A nanobody against a ribonuclease P protein

The surface covered by this nanobody combines a helix, several strands and adjoining loops, with aromatic and aliphatic side chains lying among lysines and arginines. It belongs to the ribonuclease P protein component of an unclassified Candidatus Hydrogenedentes bacterium.

Target sequence: MTGAASQRYFFPRTARITNKPLFQRVFSQGEKLWGRVFVCYVLVDAACERRLGLVVSRKVGGAVARNRVKRHIREFFRRNQHCMTPGLQLVVVARAPSATLSGTDCADELERLLGKHLRRDA

Starting nanobody: QVQLVESGGGSVQAGGSLRLSCAASGNTSSIFAMGWFRQAPGKEREGVAALYTGTGSTYYADSVKGRFTVSLDNAKNTVYLQMNSLKPEDTALYYCAAMLLEDFDPDDLWSGFYYWGQGTQVTVSA

Structure prediction before any mutation:
Amino acid sequence: MTGAASQRYFFPRTARITNKPLFQRVFSQGEKLWGRVFVCYVLVDAACERRLGLVVSRKVGGAVARNRVKRHIREFFRRNQHCMTPGLQLVVVARAPSATLSGTDCADELERLLGKHLRRDA
Amino acid sequence: QVQLVESGGGSVQAGGSLRLSCAASGNTSSIFAMGWFRQAPGKEREGVAALYTGTGSTYYADSVKGRFTVSLDNAKNTVYLQMNSLKPEDTALYYCAAMLLEDFDPDDLWSGFYYWGQGTQVTVSA
């Protein structure tokens, strides 16, 4: 078999939290998962697609450092969203120590932090 | 870029009321939270009252809970601080402040406010 499209991890705009009320609802009503380098807030809405919101503040560093951390978190979400609880609204807040993590270390920290909300099937 | 302009400060006797206003301009759609801070002479600046602009949820310092109310007029991009039952210890320079979403800090809800007005004086006489 030949012309099958390559498997791609996809992160469309509909998978992003861009709505202030949704961010604030996740912060106020969501389960708060504290880590050394990230804080995750998780709220399940079974009627919705899984979504990711990011908070990467100036405490993390300059624009290059912040964009690198954002990329690591987005890569983690893109690669793992199929293993996350259906309808998960995930907000990841980066703490200052996240600036020095590799992509692999970032993924390990997020996986540990999400715990039951991420289930590996492989 | 966000600009904040306070008004409504003044002098009042203890037990009185004042209402402060803060008009936001510029990139106001990026504002995630707005609030009020104060600094009395010789003291550190402290958070007083704030709200999240999306939900309207509010939070207060213990020292003002029950006496002060923060509110938002979205149409005017204006936050208000209604101050009732004022005490001499409420005397301070009051600042309006704004937080962008990217500056939210889960460890300290009073941090991350990086945009500030010039302040308006509130003086409460015994």

All structures and binding effects here are computed rather than measured, and may be mistaken. Numbering is sequential along each chain and follows no antibody scheme. Each variant is compared with its parent, the best design so far.

1. Ser111 to Gly alters a CDR3 residue that only grazes target Lys59. When the mutation is modeled, the complex is about as stable as before, and the parent stays. Glycine makes no steady contact, and binder Pro106 loses its packing on target Tyr41. The serine side chain appears to contribute little.

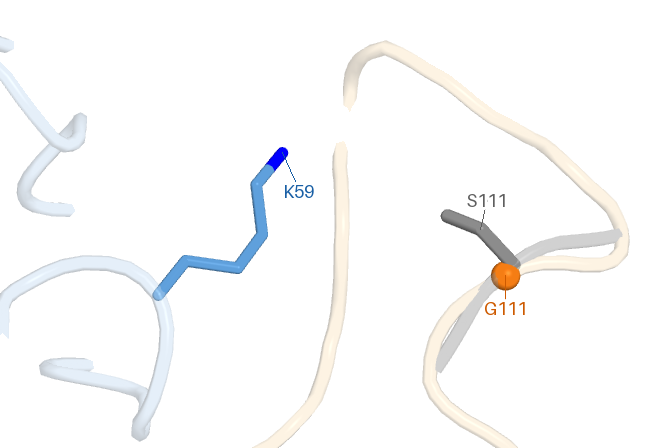
Ser111 to Gly near target Lys59, with the old side chain gray, the new one orange and target residues blue, as in all close-ups. Each close-up shows one of several predicted models, with close polar atoms joined by dashes; the description keeps to bonds found in a majority of the models.

2. Phe104 to Tyr adds a hydroxyl to a CDR3 ring that rests on target Phe27. The predicted interaction is essentially undisturbed, so phenylalanine remains. Tyrosine keeps the packing and hydrogen-bonds to target Tyr41. That bond may only repay the cost of taking the hydroxyl out of water.

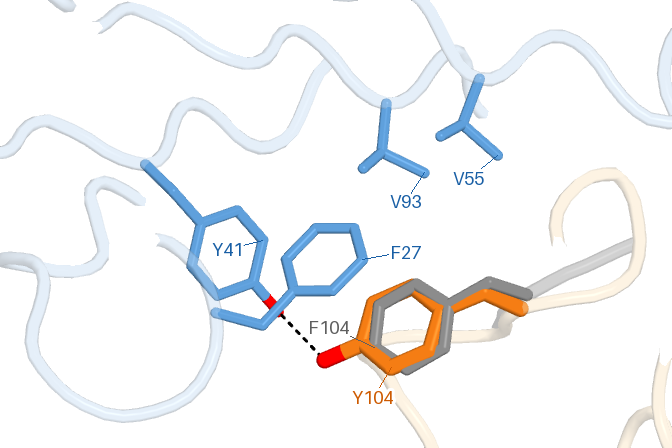
Phe104 to Tyr with target Phe27, Tyr41, Val55 and Val93.

3. Asp105 to Asn neutralizes a CDR3 residue that forms a salt bridge with target Lys59. The mutation is predicted to improve binding, and this variant becomes the parent. Asparagine merely brushes Lys59. Also gone are the backbone hydrogen bond from binder Glu102 to target Ser57, the packing of binder Tyr114 on target Arg58, and the hydrogen bond from binder Tyr115 to that arginine. These losses do not explain the gain, although exposed salt bridges are often worth little.

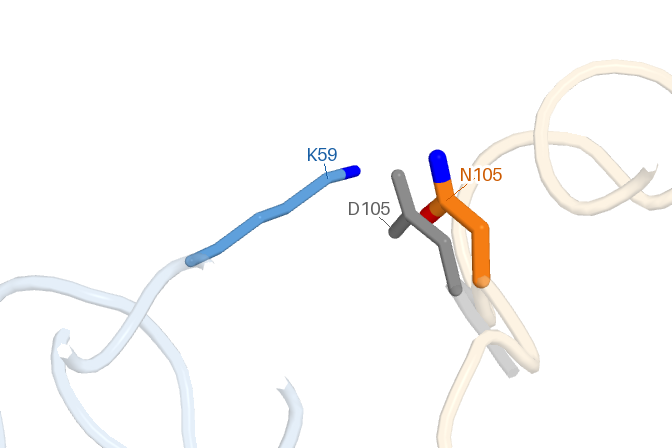
Asp105 to Asn beside target Lys59.

4. Ile31 to Ser changes a CDR1 residue whose backbone hydrogen-bonds to target Lys20. What happens to predicted binding is that it falls steeply, and isoleucine is retained. The backbone bond survives, so the contacts offer no explanation. The larger, nonpolar side chain may support the loop from within.

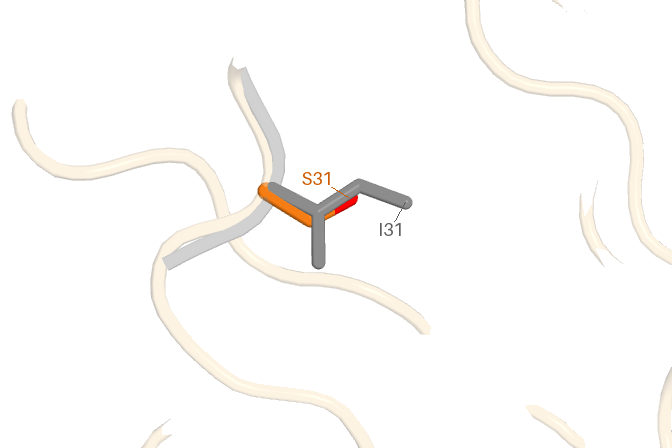
Ile31 to Ser, with no target residue near enough to be drawn.

5. Tyr114 to Val shrinks a CDR3 residue that now only skims target Arg58 and Lys59. The mutation renders the binder more potent in the prediction and is carried forward. Valine has no lasting contact with the target, so any benefit is presumably indirect, perhaps through the way CDR3 settles.

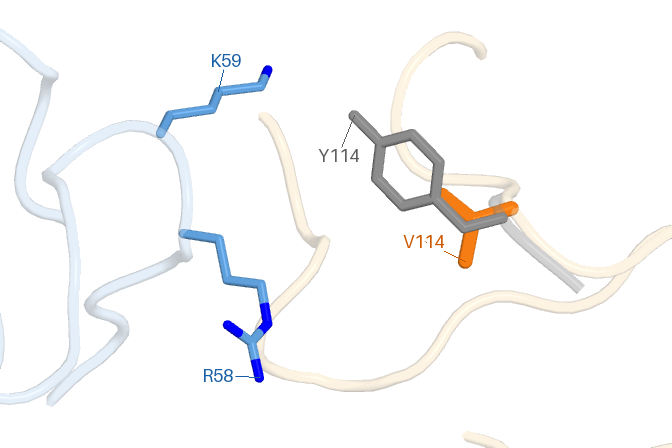
Tyr114 to Val near target Arg58 and Lys59.

6. Phe32 to Trp enlarges a CDR1 ring that packs against Lys20, Phe23, Gln24 and Phe27 of the target helix, while its backbone bonds to Gln24. When this is modeled, the complex is strongly destabilized, and the parent stands. Tryptophan keeps those contacts, and binder Asp103 gains a salt bridge to target Arg58. However, binder Tyr52 and Leu101 come off target Phe27, and binder Phe104 leaves target Tyr41. The bigger ring seems to displace its neighbors.

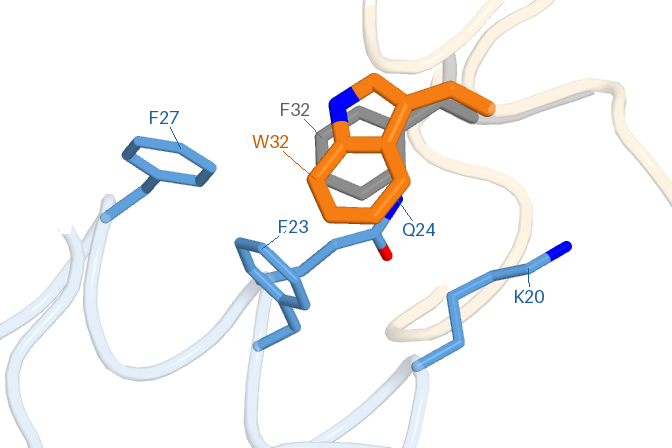
Phe32 to Trp against target Lys20, Phe23, Gln24 and Phe27.

7. Phe104 to Gln replaces a ring that, in the current parent, lies against target Phe27, Tyr41 and Val93. Due to this mutation, the computed interaction is undermined, and phenylalanine is kept. Glutamine retains only the packing on Phe27. Since tyrosine is tolerated, this largely nonpolar patch apparently prefers an aromatic ring to a flexible amide.

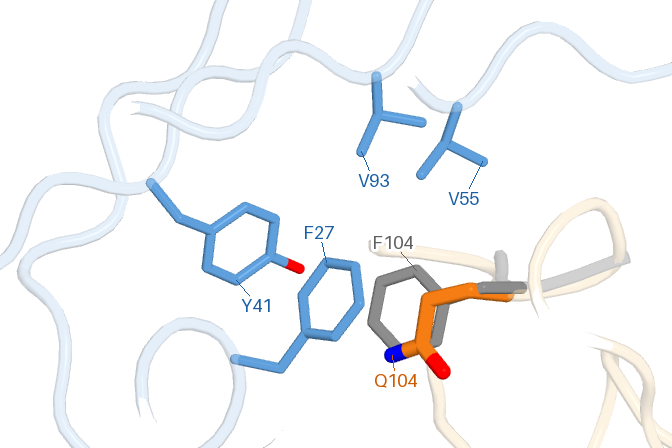
Phe104 to Gln with target Phe27, Tyr41, Val55 and Val93.

8. Tyr52 to Arg puts a positive charge in CDR2, where the tyrosine packs on target Gln24 and Phe27. This is expected to impair binding severely, and the variant is dropped. The model yields no reliable placement of the nanobody. Arginine may be a poor substitute for a ring against Phe27, particularly on a surface already rich in positive charge.

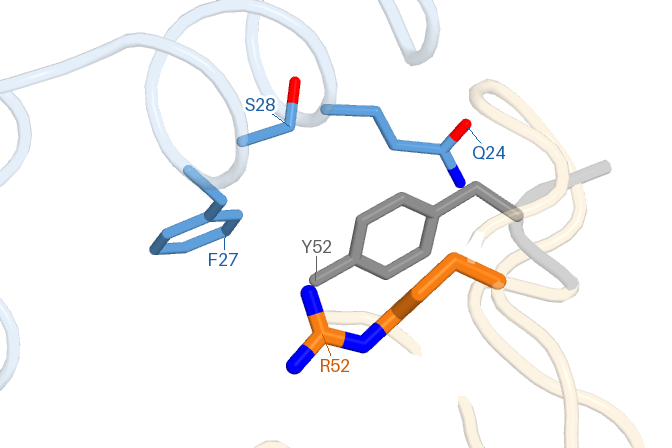
Tyr52 to Arg near target Gln24, Phe27 and Ser28.

9. Thr53 to Ile removes the hydroxyl from a CDR2 residue that hydrogen-bonds to target Lys20. Predicted binding goes down sharply, so threonine stays. The binding geometry becomes too uncertain to assign contacts. Isoleucine is branched like threonine but larger and nonpolar, which suggests a need for small size, the hydroxyl, or both.

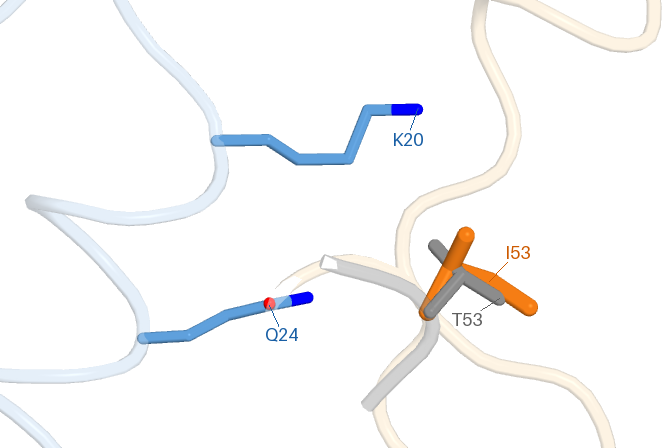
Thr53 to Ile near target Lys20 and Gln24.

10. Gly54 to Gln adds a side chain in CDR2, where the backbone bonds to target Gln24. It renders the binder far less potent in the model and is not adopted. Glutamine keeps that bond and packs on target Lys20, Pro21 and Gln24, but its neighbors rearrange. Binder Thr53 switches its hydrogen bond from target Lys20 to Gln24, binder Thr55 shifts from target Pro21 to Arg25, and binder Tyr52 picks up target Ser28. Glycine probably allows a close fit to the helix that the added contacts cannot replace.

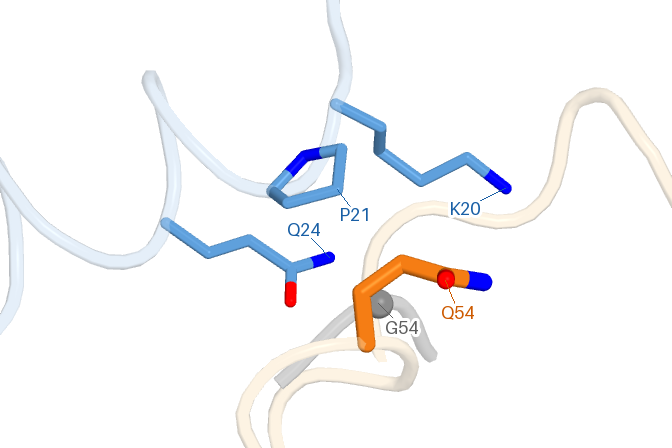
Gly54 to Gln against target Lys20, Pro21 and Gln24.

11. Leu101 to Met unbranches a CDR3 side chain that sits on target Phe23, Phe27 and Val55. When the mutation is modeled, the complex is destabilized, and leucine remains. Methionine holds Phe23 and Val55 but loses Phe27. Hydrophobicity alone seems insufficient here, and leucine's forked end may be what spans both rings.

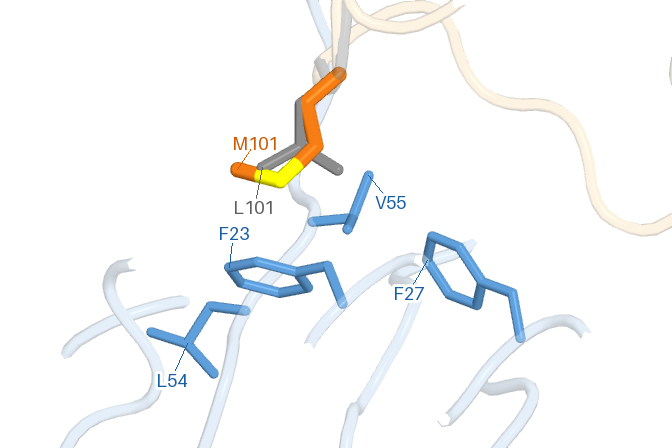
Leu101 to Met with target Phe23, Phe27, Leu54 and Val55.

12. Pro106 to Val changes a CDR3 residue that packs on Val39, Tyr41 and Val93 of the target strands and makes a backbone hydrogen bond to target Lys32. Due to the mutation, the predicted interaction is badly undermined, and the parent is kept. Valine trades Val39 for target Trp34 and loses the Lys32 bond. Binder Phe104 leaves target Tyr41 and Val93, and binder Tyr52 leaves target Phe27, although binder Asp103 pairs with target Arg58. Proline's rigid ring likely holds the loop in its packing shape.

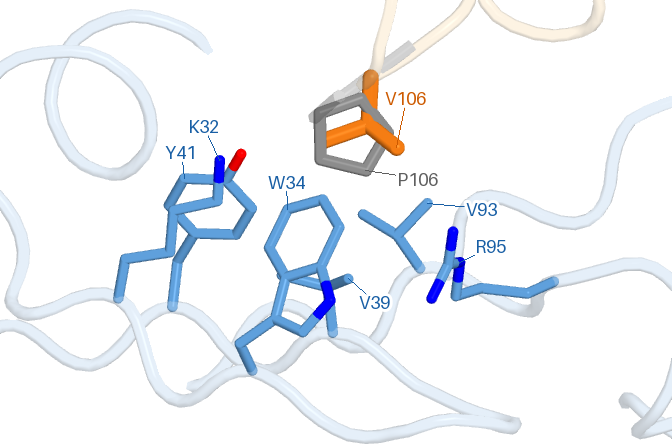
Pro106 to Val over target Lys32, Trp34, Val39, Tyr41, Val93 and Arg95.

13. Phe32 to Leu puts a smaller, aliphatic group in place of the ring against target Lys20, Phe23, Gln24 and Phe27. This is predicted to weaken binding greatly, and phenylalanine is retained. No dependable bound arrangement emerges. Taken with the tryptophan variant, the result suggests a site closely matched to a phenyl ring.

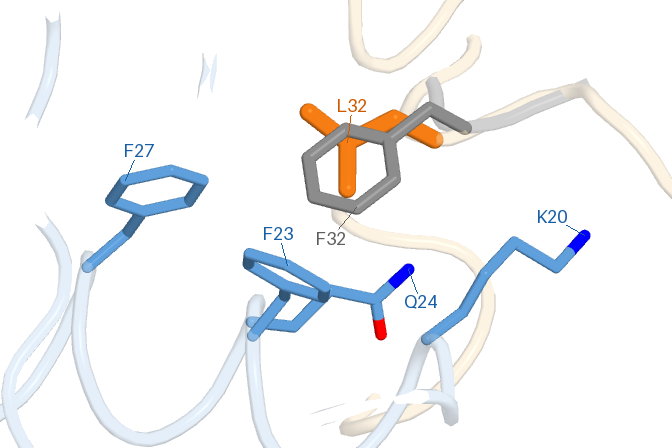
Phe32 to Leu near target Lys20, Phe23, Gln24 and Phe27.

14. Leu101 to Val shortens the side chain that contacts target Phe23, Phe27 and Val55. Computed binding drops a long way, leaving the parent in place. Valine reaches only Phe23. Binder Tyr52 loses target Phe27 and binder Phe104 loses target Val93, while the salt bridge from binder Asp103 to target Arg58 reappears. Read alongside methionine, this implies that both length and branching matter.

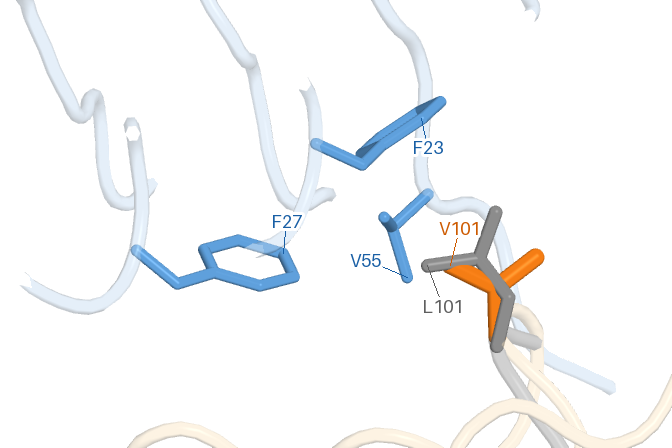
Leu101 to Val with target Phe23, Phe27 and Val55.

15. Ser57 to Thr adds a methyl group to a binder CDR2 residue in glancing contact with target Ser28. It renders the binder more potent by prediction, and the variant becomes the parent. The contact stays marginal and does not account for the gain. Threonine's preference for extended backbones may steady this part of the nanobody.

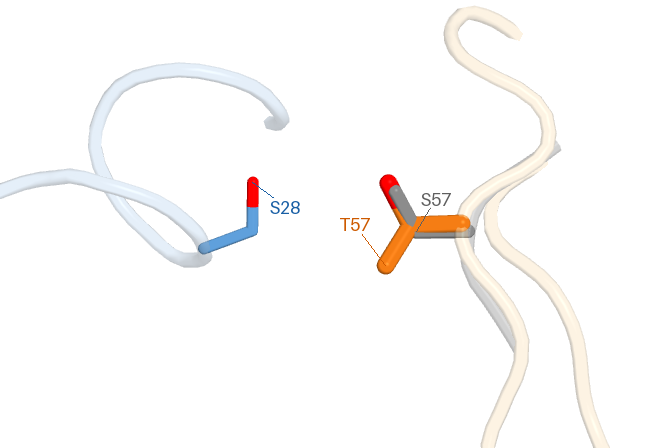
Binder Ser57 to Thr beside target Ser28.

16. Thr53 to Glu places an acid at the CDR2 position that hydrogen-bonds to target Lys20. When this is modeled, the complex is greatly destabilized, and threonine is kept. Although glutamate could in principle pair with lysine, no trustworthy binding geometry results. As with isoleucine, a larger replacement may not fit where the compact threonine does.

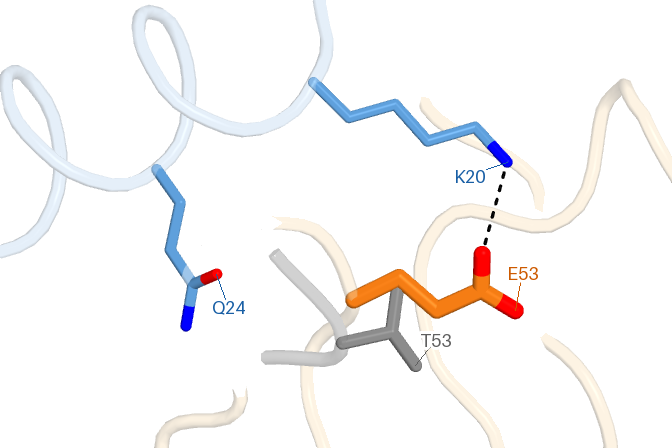
Thr53 to Glu near target Lys20 and Gln24.

The best design combines Asp105 to Asn, Tyr114 to Val and Ser57 to Thr. It is predicted to bind far better than the starting nanobody, with a confidently modeled interface.

Final nanobody: QVQLVESGGGSVQAGGSLRLSCAASGNTSSIFAMGWFRQAPGKEREGVAALYTGTGTTYYADSVKGRFTVSLDNAKNTVYLQMNSLKPEDTALYYCAAMLLEDFNPDDLWSGFVYWGQGTQVTVSA

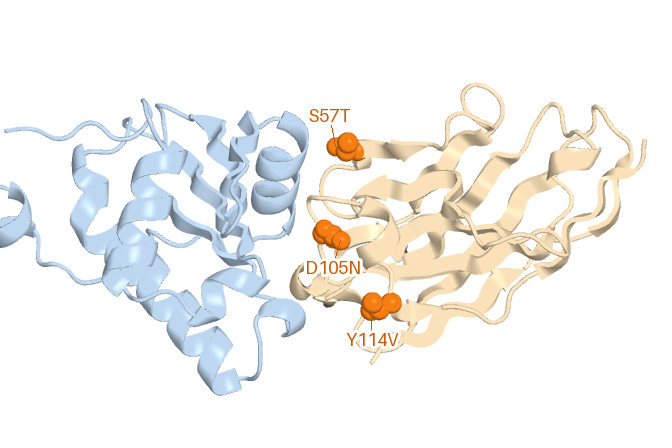
The final complex, with the target pale blue, the binder pale orange and the side chains that differ from the start as orange spheres.

The predictions favor a closely fitted nonpolar core. Binder Phe32, Tyr52, Leu101 and Phe104 converge on target Phe27, with Phe32 and Leu101 also covering target Phe23. Position 32 does best with phenylalanine, 52 with tyrosine, 101 with leucine and 104 with an aromatic ring. Over the target strands, the models favor a rigid Pro106, next to binder Asp107, which packs on target Trp34 and pairs with Arg95 but is never varied. Along the helix, they favor the nanobody's Ile31, compact Thr53 and Gly54, which hydrogen-bond to target Lys20 or Gln24.

The predicted gains come at the margins, from a neutral amide at binder position 105, valine at 114 and threonine at 57. The models argue against resizing core side chains, enlarging residues 53 or 54, shrinking Ile31 to serine, or placing arginine at 52. They also give little reason to pursue salt bridges to target Arg58 or Lys59, least of all at the expense of packing around target Phe27.